Our target is a zinc finger DksA/TraR C4-type domain-containing protein from the unclassified Parcubacteria group, and the sequence shown may be only one domain of it. Proteins of the DksA family are best known as bacterial regulators that act on RNA polymerase. Here is the chain we are trying to bind: MTPEQLEQFKKILAEEKSRIEKELSEIGQKNPKIEGNFNVRFPQYGQGKDENAQEVTEFEKNKALEASLEKRLNEIIETLKKIEKDGYGICQNCSSEIEKPRLKAMPTAALCSSCAKKI

Where on it does the binder sit? Mostly on helices. One stretch runs from target Gln8 to Glu23, a second from Thr57 to Ile76, and a third from Lys100 to Ala105, followed by a short loop, Met106 to Thr108. The surface mixes greasy residues, such as Phe9, Ile12, Leu65 and Pro107, with many charged ones, such as Glu16, Lys61, Lys71, Arg72 and Lys104. Keep that mixture in mind, because each question below comes back to it.

The binder is a small helical protein of 73 residues. Its long first helix supplies most of the contacts, and its second helix reaches the region around target Pro101 and Lys104. This is the first baseline: SREEIAKLAAVAELMSMMRMGMRMIAISAEEAGGEEDKEEVREALEDFPENVREFLERHNITPEEAMRLAAQL

Co-folded model of the target and the binder:
Amino acid sequence: MTPEQLEQFKKILAEEKSRIEKELSEIGQKNPKIEGNFNVRFPQYGQGKDENAQEVTEFEKNKALEASLEKRLNEIIETLKKIEKDGYGICQNCSSEIEKPRLKAMPTAALCSSCAKKI
Amino acid sequence: SREEIAKLAAVAELMSMMRMGMRMIAISAEEAGGEEDKEEVREALEDFPENVREFLERHNITPEEAMRLAAQL
């Protein structure tokens, strides 16, 4: 990949990182000691039983969203580290170059297509 | 339900993946100068919908469900 393409990849990754951090801050609070880790707030809507059931359901949704978004956030963070240290685009399993079309379609890909299929 | 909640979270992950991939492909297509670059963009355009289809299958999400859940996000 050219240096210009890598810079654009970094911009796209940074923009998505910021978007995910904003989404996570809406449902929880950032852990100041662990990058990419958040604590989900328990929502409060009222004091009735129906509102308590709504609060539990909303809490369960936010926990699931938090886990999914944190996974994605950490993948982005790791990808950005690889770009900075010239390790981007190398399969973590077989050390081959990841196919350039695969990286364009999935910028955070850590495995080549062959190794991804084995898992 | 817990199943619907898990699907909602999976669709959120999918939307993030799609945003990045679509942006990357679009920029690469604008900058493609040679035949090798153009072929890479064409292959990425073929891979992208397959990646989406595989994701949905892995999570047992129909395309209709994905659209409905995405509207909630």
């Amino acid at each position: 990949m050219t240096p210009e393409q890598l810079e654009q990849f970094k911009k796209i990754l940074a923009e998505e990182k910021s978007r995910i951090e904003k989404e996570l801050s809406e449902i929880g609070q950032k852990n100041p000691k662990i990058e990419g880790n958040f604590n989900v707030r328990f929502p409060q809507y009222g004091q009735g039983k129906d509102e308590n059931a709504q609060e539990v359901t909303e809490f369960e949704k936010n926990k699931a969203l938090e886990a999914s978004l944190e996974k994605r956030l950490n993948e982005i963070i790791e990808t950005l580290k690889k770009i900075e240290k010239d390790g981007y685009g190398i399969c973590q399993n077989c050390s081959s170059e990841i196919e350039k079309p695969r990286l364009k379609a999935m910028p955070t890909a850590a495995l080549c297509s062959s190794c991804a299929k084995k898992i | 339900s817990r199943e619907e909640i898990a699907k909602l979270a999976a669709v959120a992950e999918l939307m993030s993946m799609m945003r990045m991939g679509m942006r990357m492909i679009a920029i690469s297509a604008e900058e493609a100068g040679g035949e090798e670059d153009k072929e890479e963009v064409r292959e990425a355009l073929e891979d992208f919908p397959e990646n989406v289809r595989e994701f949905l299958e892995r999570h047992n999400i129909t395309p209709e469900e994905a659209m409905r859940l995405a509207a909630q996000l």

One caution before we begin: the structures are computed, and so is every outcome, which reflects how a prediction model scores the interface and has not been tested by any experiment.

In the first round, what happens with lysine in place of Leu8, on the first helix, and proline in place of Glu43, on the second?

Prediction: the pair ranks far worse, and the baseline stays. Leu8 had rested against target Lys61, and Glu43 against target Pro101. With both substitutions, the model no longer settles on a placement for the binder. One likely contributor is charge, since a lysine at position 8 would bring a positive group towards the positive Lys61. The two changes came together, so neither can be blamed alone.

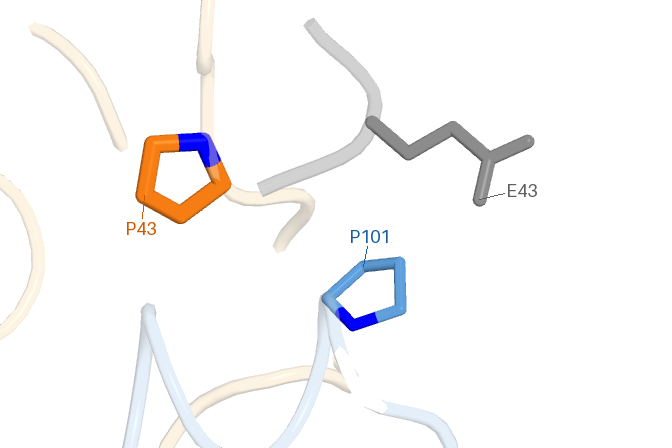
Proline in place of Glu43, laid onto the earlier design's pose, with target Pro101 drawn; the old side chain is gray, the new one orange and the target blue. Throughout, dashed lines are the polar contacts of just the one model drawn; the description keeps to bonds found in a majority of the models.

Now stay on the first helix. What do asparagine in place of Ala9 and glutamine in place of Glu13 do together?

Prediction: strongly harmful; the baseline is unchanged. Ala9 had nestled against target Ala64 and Leu65, with its backbone hydrogen-bonded to Ser68. Glu13 had formed a salt bridge with target Lys71, although it also sat near the like-charged Glu75. The new pair gives no dependable pose. Glutamine is neutral, so losing the attraction to Lys71 is a plausible part of the cost.

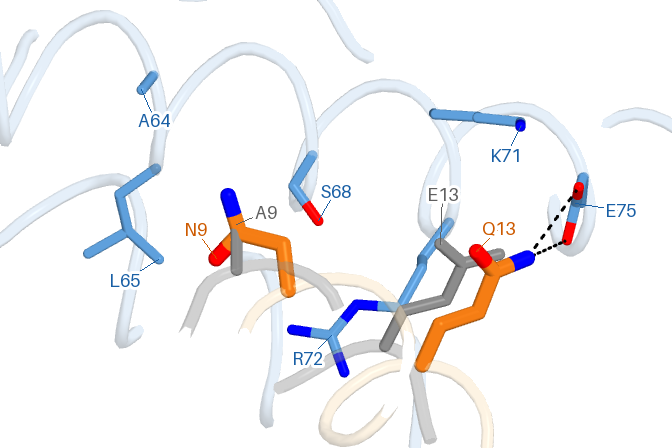
Asparagine in place of Ala9 and glutamine in place of Glu13, near target Ala64, Leu65, Ser68, Lys71, Arg72 and Glu75.

What if the next round puts glutamine in place of Ile27, late in the first helix, and arginine in place of Glu40, on the second?

Prediction: this ranks far worse, so the baseline holds. Gln27 trades a contact with target Ile12 for contact and a hydrogen bond with target Gln8. At position 40, the glutamate had touched Lys100 and Pro101 and formed a salt bridge with Lys104, whereas the arginine makes only slight contact with all three. Like charges probably repel there. Phe48 of the binder gains a contact with target Ala105, but that does not rescue the pair.

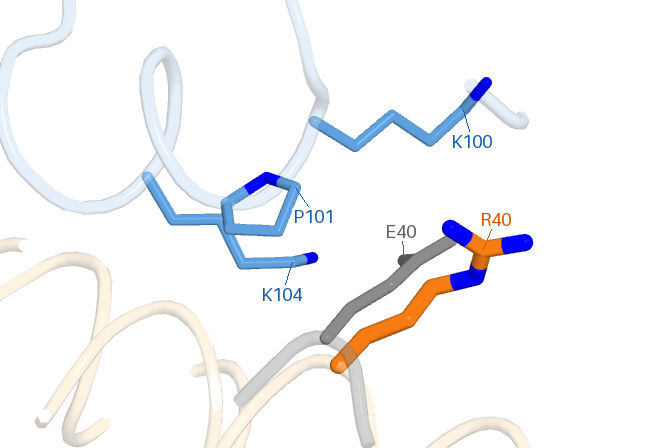
Arginine in place of Glu40, with target Lys100, Pro101 and Lys104 drawn.

Consider two more sites on the first helix: serine in place of Gly21 and isoleucine in place of Ser28. Does the baseline gain from them?

Prediction: no, the pair is strongly harmful and is dropped. Yet Ser21 makes more contact than the glycine did, touching target Ala105 and Pro107 and hydrogen-bonding to the backbone of Lys104. Ile28, meanwhile, loses most of the serine's contact with Lys104. Elsewhere Ala9 comes away from target Leu65 and Met24 from Ile12, while Leu8, Met24 and Ile27 pick up new neighbors. The gain at position 21 may come at the expense of the fit around it, but the round cannot separate the two changes.

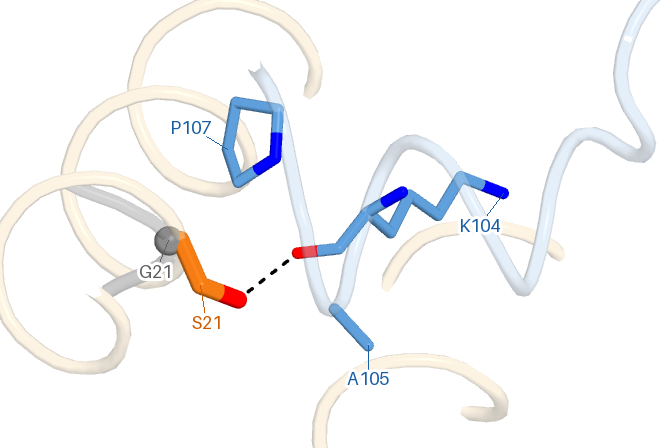
Serine in place of Gly21, with target Lys104, Ala105 and Pro107 drawn.

How does the interface take glycine in place of Met17, on the first helix, with aspartate in place of Ala44, on the second?

Prediction: it ranks far worse, and the baseline remains. Met17 had lain against target Arg72, and Ala44 against Pro101 and Lys104. Afterwards the binder has no reliable position on the target. Glycine has no side chain with which to replace the methionine's contact, which may account for part of the loss, though the aspartate could be equally responsible.

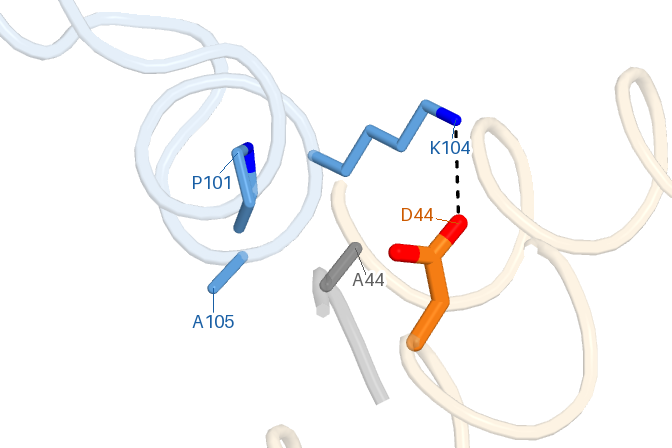
Aspartate in place of Ala44, with target Pro101, Lys104 and Ala105 drawn.

A single substitution next: tyrosine in place of Ala12, on the first helix. Would a larger side chain help here?

Prediction: harmful, though less severely than the rounds so far, and the baseline stands. Ala12 had only grazed target Leu65. Tyr12 touches target Glu23 and Leu69 and hydrogen-bonds to Glu23, so the local contacts actually increase. Its bulk may cost more than those contacts return. The lesson is that more contacts need not mean a better interface.

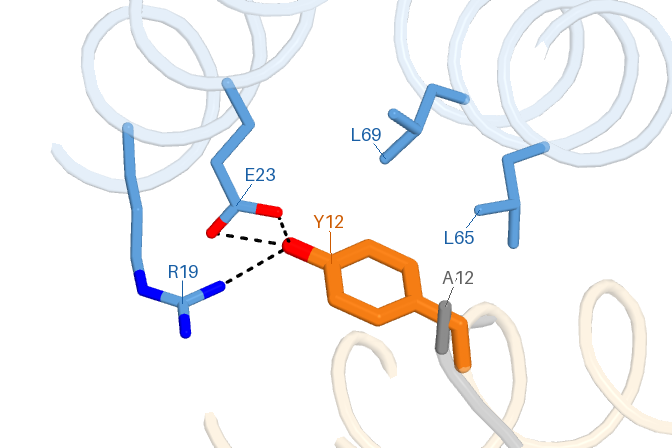
Tyrosine in place of Ala12, with target Arg19, Glu23, Leu65 and Leu69 drawn.

Return to position 40, on the second helix. If the negative charge is kept but the side chain shortened, with aspartate in place of Glu40, what follows?

Prediction: this ranks worse, and Glu40 stays in the baseline. Asp40 still touches target Lys100, Pro101 and Lys104, and Phe48 gains a contact with Ala105. What disappears is the salt bridge with Lys104. Aspartate is one carbon shorter than glutamate, so reach probably matters here as well as charge.

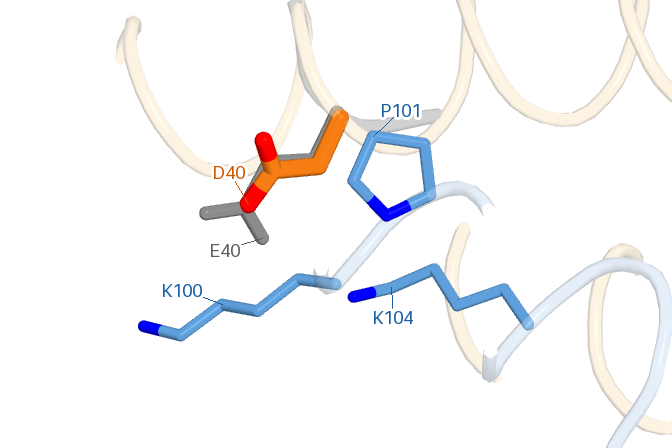
Aspartate in place of Glu40, with target Lys100, Pro101 and Lys104 drawn.

What becomes of the first helix with lysine in place of Met20 and serine in place of Ile27?

Prediction: strongly harmful, and the baseline does not move. Met20 had touched target Ile12, Glu16, Ile76 and Pro107, and Ile27 had also reached Ile12. With both replaced, no trustworthy placement emerges. A charged lysine is likely a poor match for a patch made largely of greasy residues, although the loss of Ile27 may contribute too.

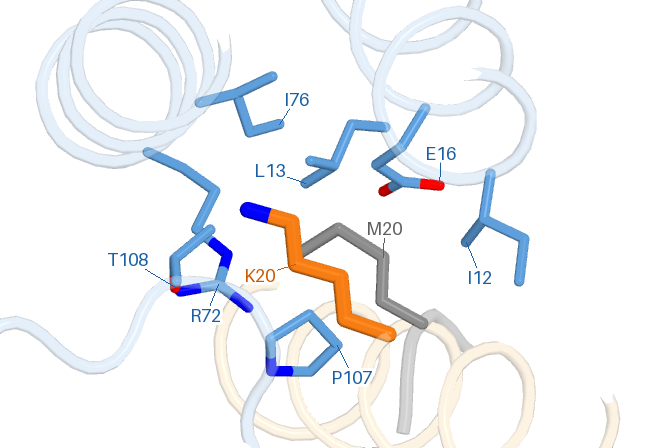
Lysine in place of Met20, laid onto the earlier design's pose, with target Ile12, Leu13, Glu16, Arg72, Ile76, Pro107 and Thr108 drawn.

Suppose asparagine again takes the place of Ala9, this time with aspartate in place of Glu13. Is keeping the acid enough?

Prediction: the pair still ranks far worse, and the baseline is kept. This time there is a pose to read. Asn9 touches target Leu65 and Ser68 and hydrogen-bonds to the backbone of Ala64. Asp13 swaps the salt bridge with Lys71 for one with Arg72. Ile5 loses target Glu60, while Met24 gains Leu13 and Phe48 gains Ala105. The shorter acid may not serve Lys71 as glutamate did, but asparagine 9 is present in both failures and may share the blame.

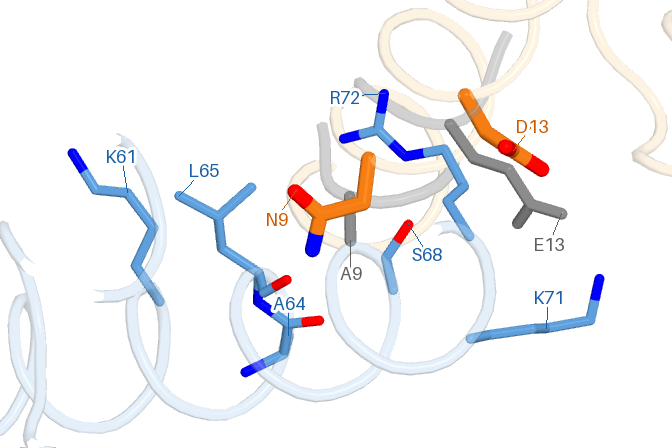
Asparagine in place of Ala9 and aspartate in place of Glu13, with target Lys61, Ala64, Leu65, Ser68, Lys71 and Arg72 drawn.

Would an aromatic ring suit the first helix, with tyrosine in place of Met24?

Prediction: no, it ranks far worse, and the methionine remains in the baseline. Tyr24 keeps the same listed partners, target Phe9, Ile12 and Lys104. The differences lie elsewhere: Ala9 loses Leu65, Met20 loses Ile76 and Ile25 loses Lys104, while Asn51 and Leu73 gain contacts. The bulky ring perhaps shifts the helix away from its better fit.

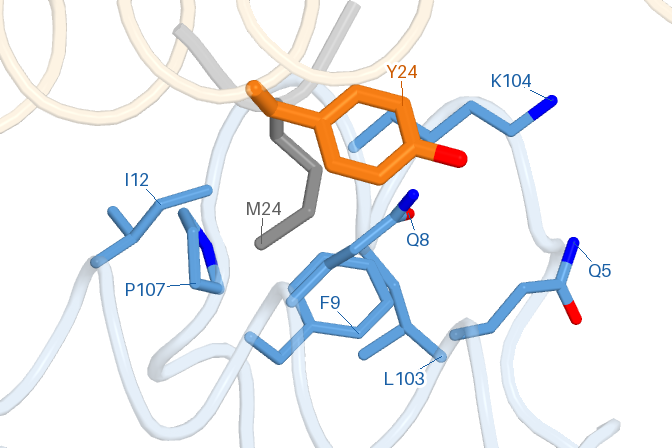
Tyrosine in place of Met24, with target Gln5, Gln8, Phe9, Ile12, Leu103, Lys104 and Pro107 drawn.

Gly21 lies near the positive Lys104. Might a negative charge be welcome, with aspartate in place of Gly21?

Prediction: strongly harmful, so the baseline keeps its glycine. Asp21 grazes target Lys104, Ala105 and Pro107 just as the glycine did, with no salt bridge listed. Around it, Ile25 loses both Lys104 and Ala105, Ala9 loses Leu65, and Met20 gains Leu13. An added side chain may simply be too large for this spot.

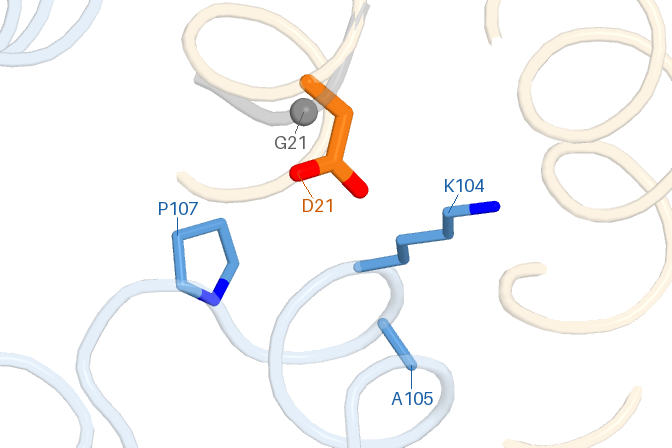
Aspartate in place of Gly21, with target Lys104, Ala105 and Pro107 drawn.

Position 13 returns, now alone. What does tryptophan in place of Glu13 do?

Prediction: it ranks far worse, and the baseline is untouched. Trp13 lies against target Arg72 and hydrogen-bonds to Glu75, but the contact and salt bridge with Lys71 are gone, and Ala9 comes away from Leu65. Tryptophan carries no charge, so the lost attraction to Lys71 is a reasonable suspect.

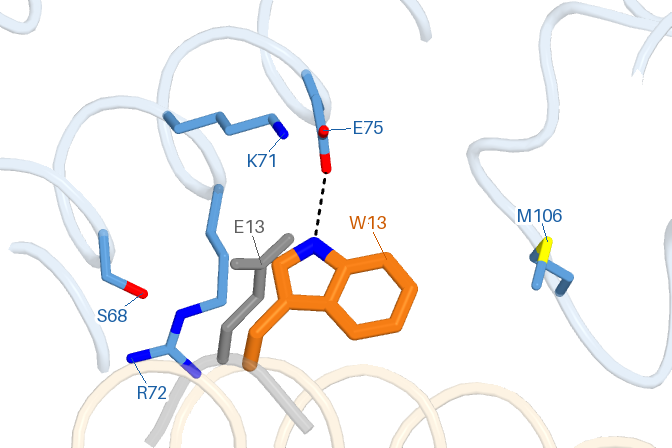
Tryptophan in place of Glu13, with target Ser68, Lys71, Arg72, Glu75 and Met106 drawn.

What about tyrosine in place of Arg19 together with isoleucine in place of Gly21?

Prediction: strongly harmful; nothing is carried forward. The binder's Arg19 had formed a salt bridge with target Glu16, while also lying close to the target's own Arg19. Gly21 had made only light contact. The altered binder finds no convincing pose. Tyrosine cannot replace the positive charge facing Glu16, though the bulk of Ile21 could matter as much.

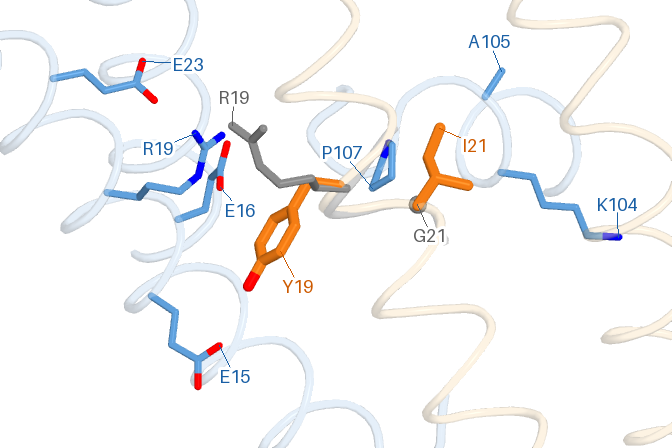
Tyrosine in place of Arg19 and isoleucine in place of Gly21, with target Glu15, Glu16, Arg19, Glu23, Lys104, Ala105 and Pro107 drawn.

Back to the second helix: how does serine in place of Ala44 fare?

Prediction: helpful. It ranks better, and Ser44 joins the baseline. The contacts do not explain why: Ser44 keeps target Pro101 but loses Lys104, and Ala9 loses Leu65. All we can say is that a small, mildly polar side chain is accepted here.

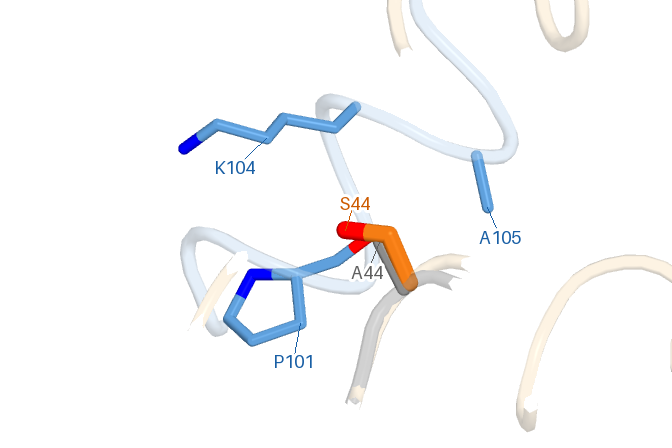
Serine in place of Ala44, with target Pro101, Lys104 and Ala105 drawn.

With Ser44 in place, what does its neighbor do, given leucine in place of Glu43?

Prediction: it ranks far worse, so Glu43 stays in the baseline. The glutamate had rested against target Pro101; with leucine, the model offers no pose it can stand behind. A greasy side chain beside a proline might have seemed promising, and the contacts give no clear reason for the failure.

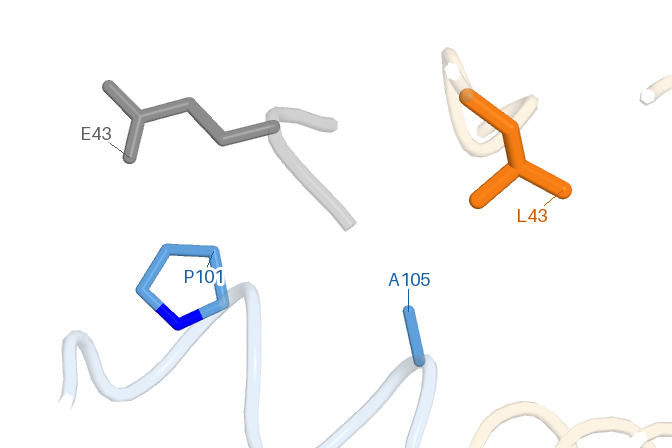
Leucine in place of Glu43, laid onto the earlier design's pose, with target Pro101 and Ala105 drawn.

Next come glutamine in place of Met24 and glutamate in place of Ala26, both on the first helix. Does the baseline improve?

Prediction: the pair ranks better, and both substitutions are carried forward. Gln24 keeps target Phe9, Lys104 and Pro107 but gives up Ile12. Position 26 has no lasting target contact before or after. Glu13 also loses contact with Arg72, and the binder's Arg23 loses its salt bridge with Glu15. The listed contacts therefore shrink and do not account for the gain, nor can credit be divided between the two.

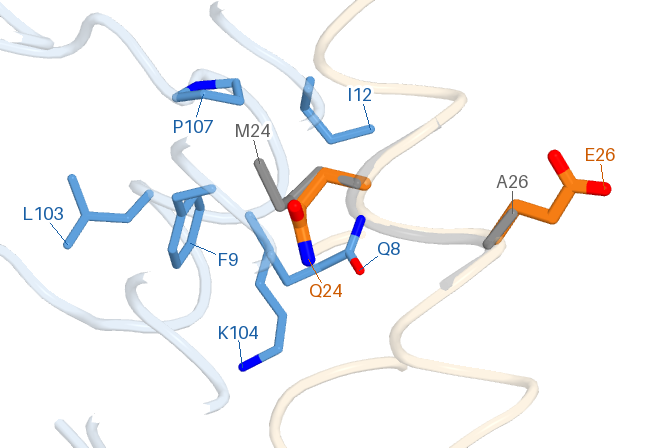
Glutamine in place of Met24 and glutamate in place of Ala26, with target Gln8, Phe9, Ile12, Leu103, Lys104 and Pro107 drawn.

And what of glycine in place of Ala10 with leucine in place of Ser16?

Prediction: strongly harmful, and the baseline stays as it is. Ala10 had merely brushed target Ser68, but Ser16 had touched Arg72 and hydrogen-bonded to both Glu16 and Arg72. No credible pose survives the pair. Leucine's side chain cannot hydrogen-bond, which may explain part of the loss.

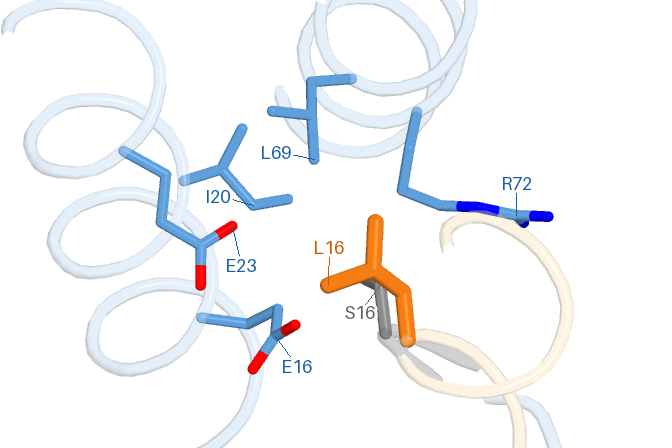
Leucine in place of Ser16, with target Glu16, Ile20, Glu23, Leu69 and Arg72 drawn.

The best design overall is thus the baseline carrying Ser44, Gln24 and Glu26, and it is predicted to rank far better than the start: SREEIAKLAAVAELMSMMRMGMRQIEISAEEAGGEEDKEEVRESLEDFPENVREFLERHNITPEEAMRLAAQL

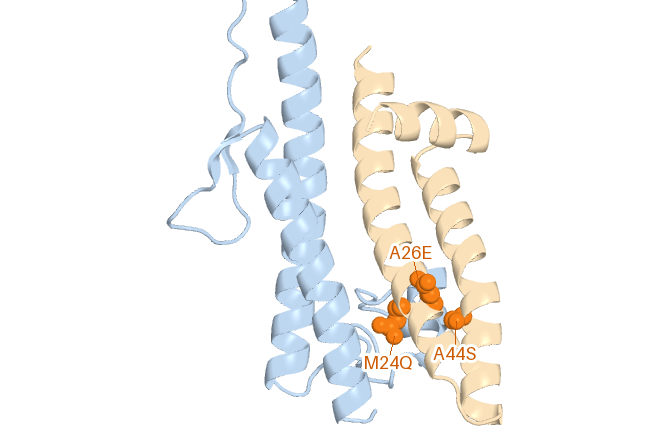
The whole final complex, with the target pale blue, the binder pale orange and the side chains that differ from the start shown as orange spheres.

So what does this target want from a binder? The predictions favor a first helix that matches the surface's mixture. Glutamate at position 13 faces Lys71, and neither glutamine, aspartate nor tryptophan replaces it well, though only tryptophan was tried alone. Arg19 pairs with Glu16, and Ser16 hydrogen-bonds to Glu16 and Arg72; both were changed only alongside other residues, so their importance is likely rather than shown. Met20 supplies a greasy side chain for Ile12, Ile76 and Pro107, with the same reservation.

Small residues matter too. Gly21 is best left bare: aspartate fails there alone, and serine and isoleucine fail in pairs. Alanine is favored over tyrosine at position 12, and over asparagine at position 9, where the evidence comes only from pairs. Position 24 accepts glutamine, at least beside Glu26, but not tyrosine.

On the second helix, the predictions favor glutamate at position 40, long enough and negative enough to reach Lys104. They also favor glutamate at 43, for reasons the contacts leave open, and serine at 44.

What should be avoided? Positive charge facing the target's lysines, bulk where the helix runs close, and the loss of a charged partner. Above all, do not judge by counting contacts: some substitutions here gain them and rank worse, while others lose them and rank better.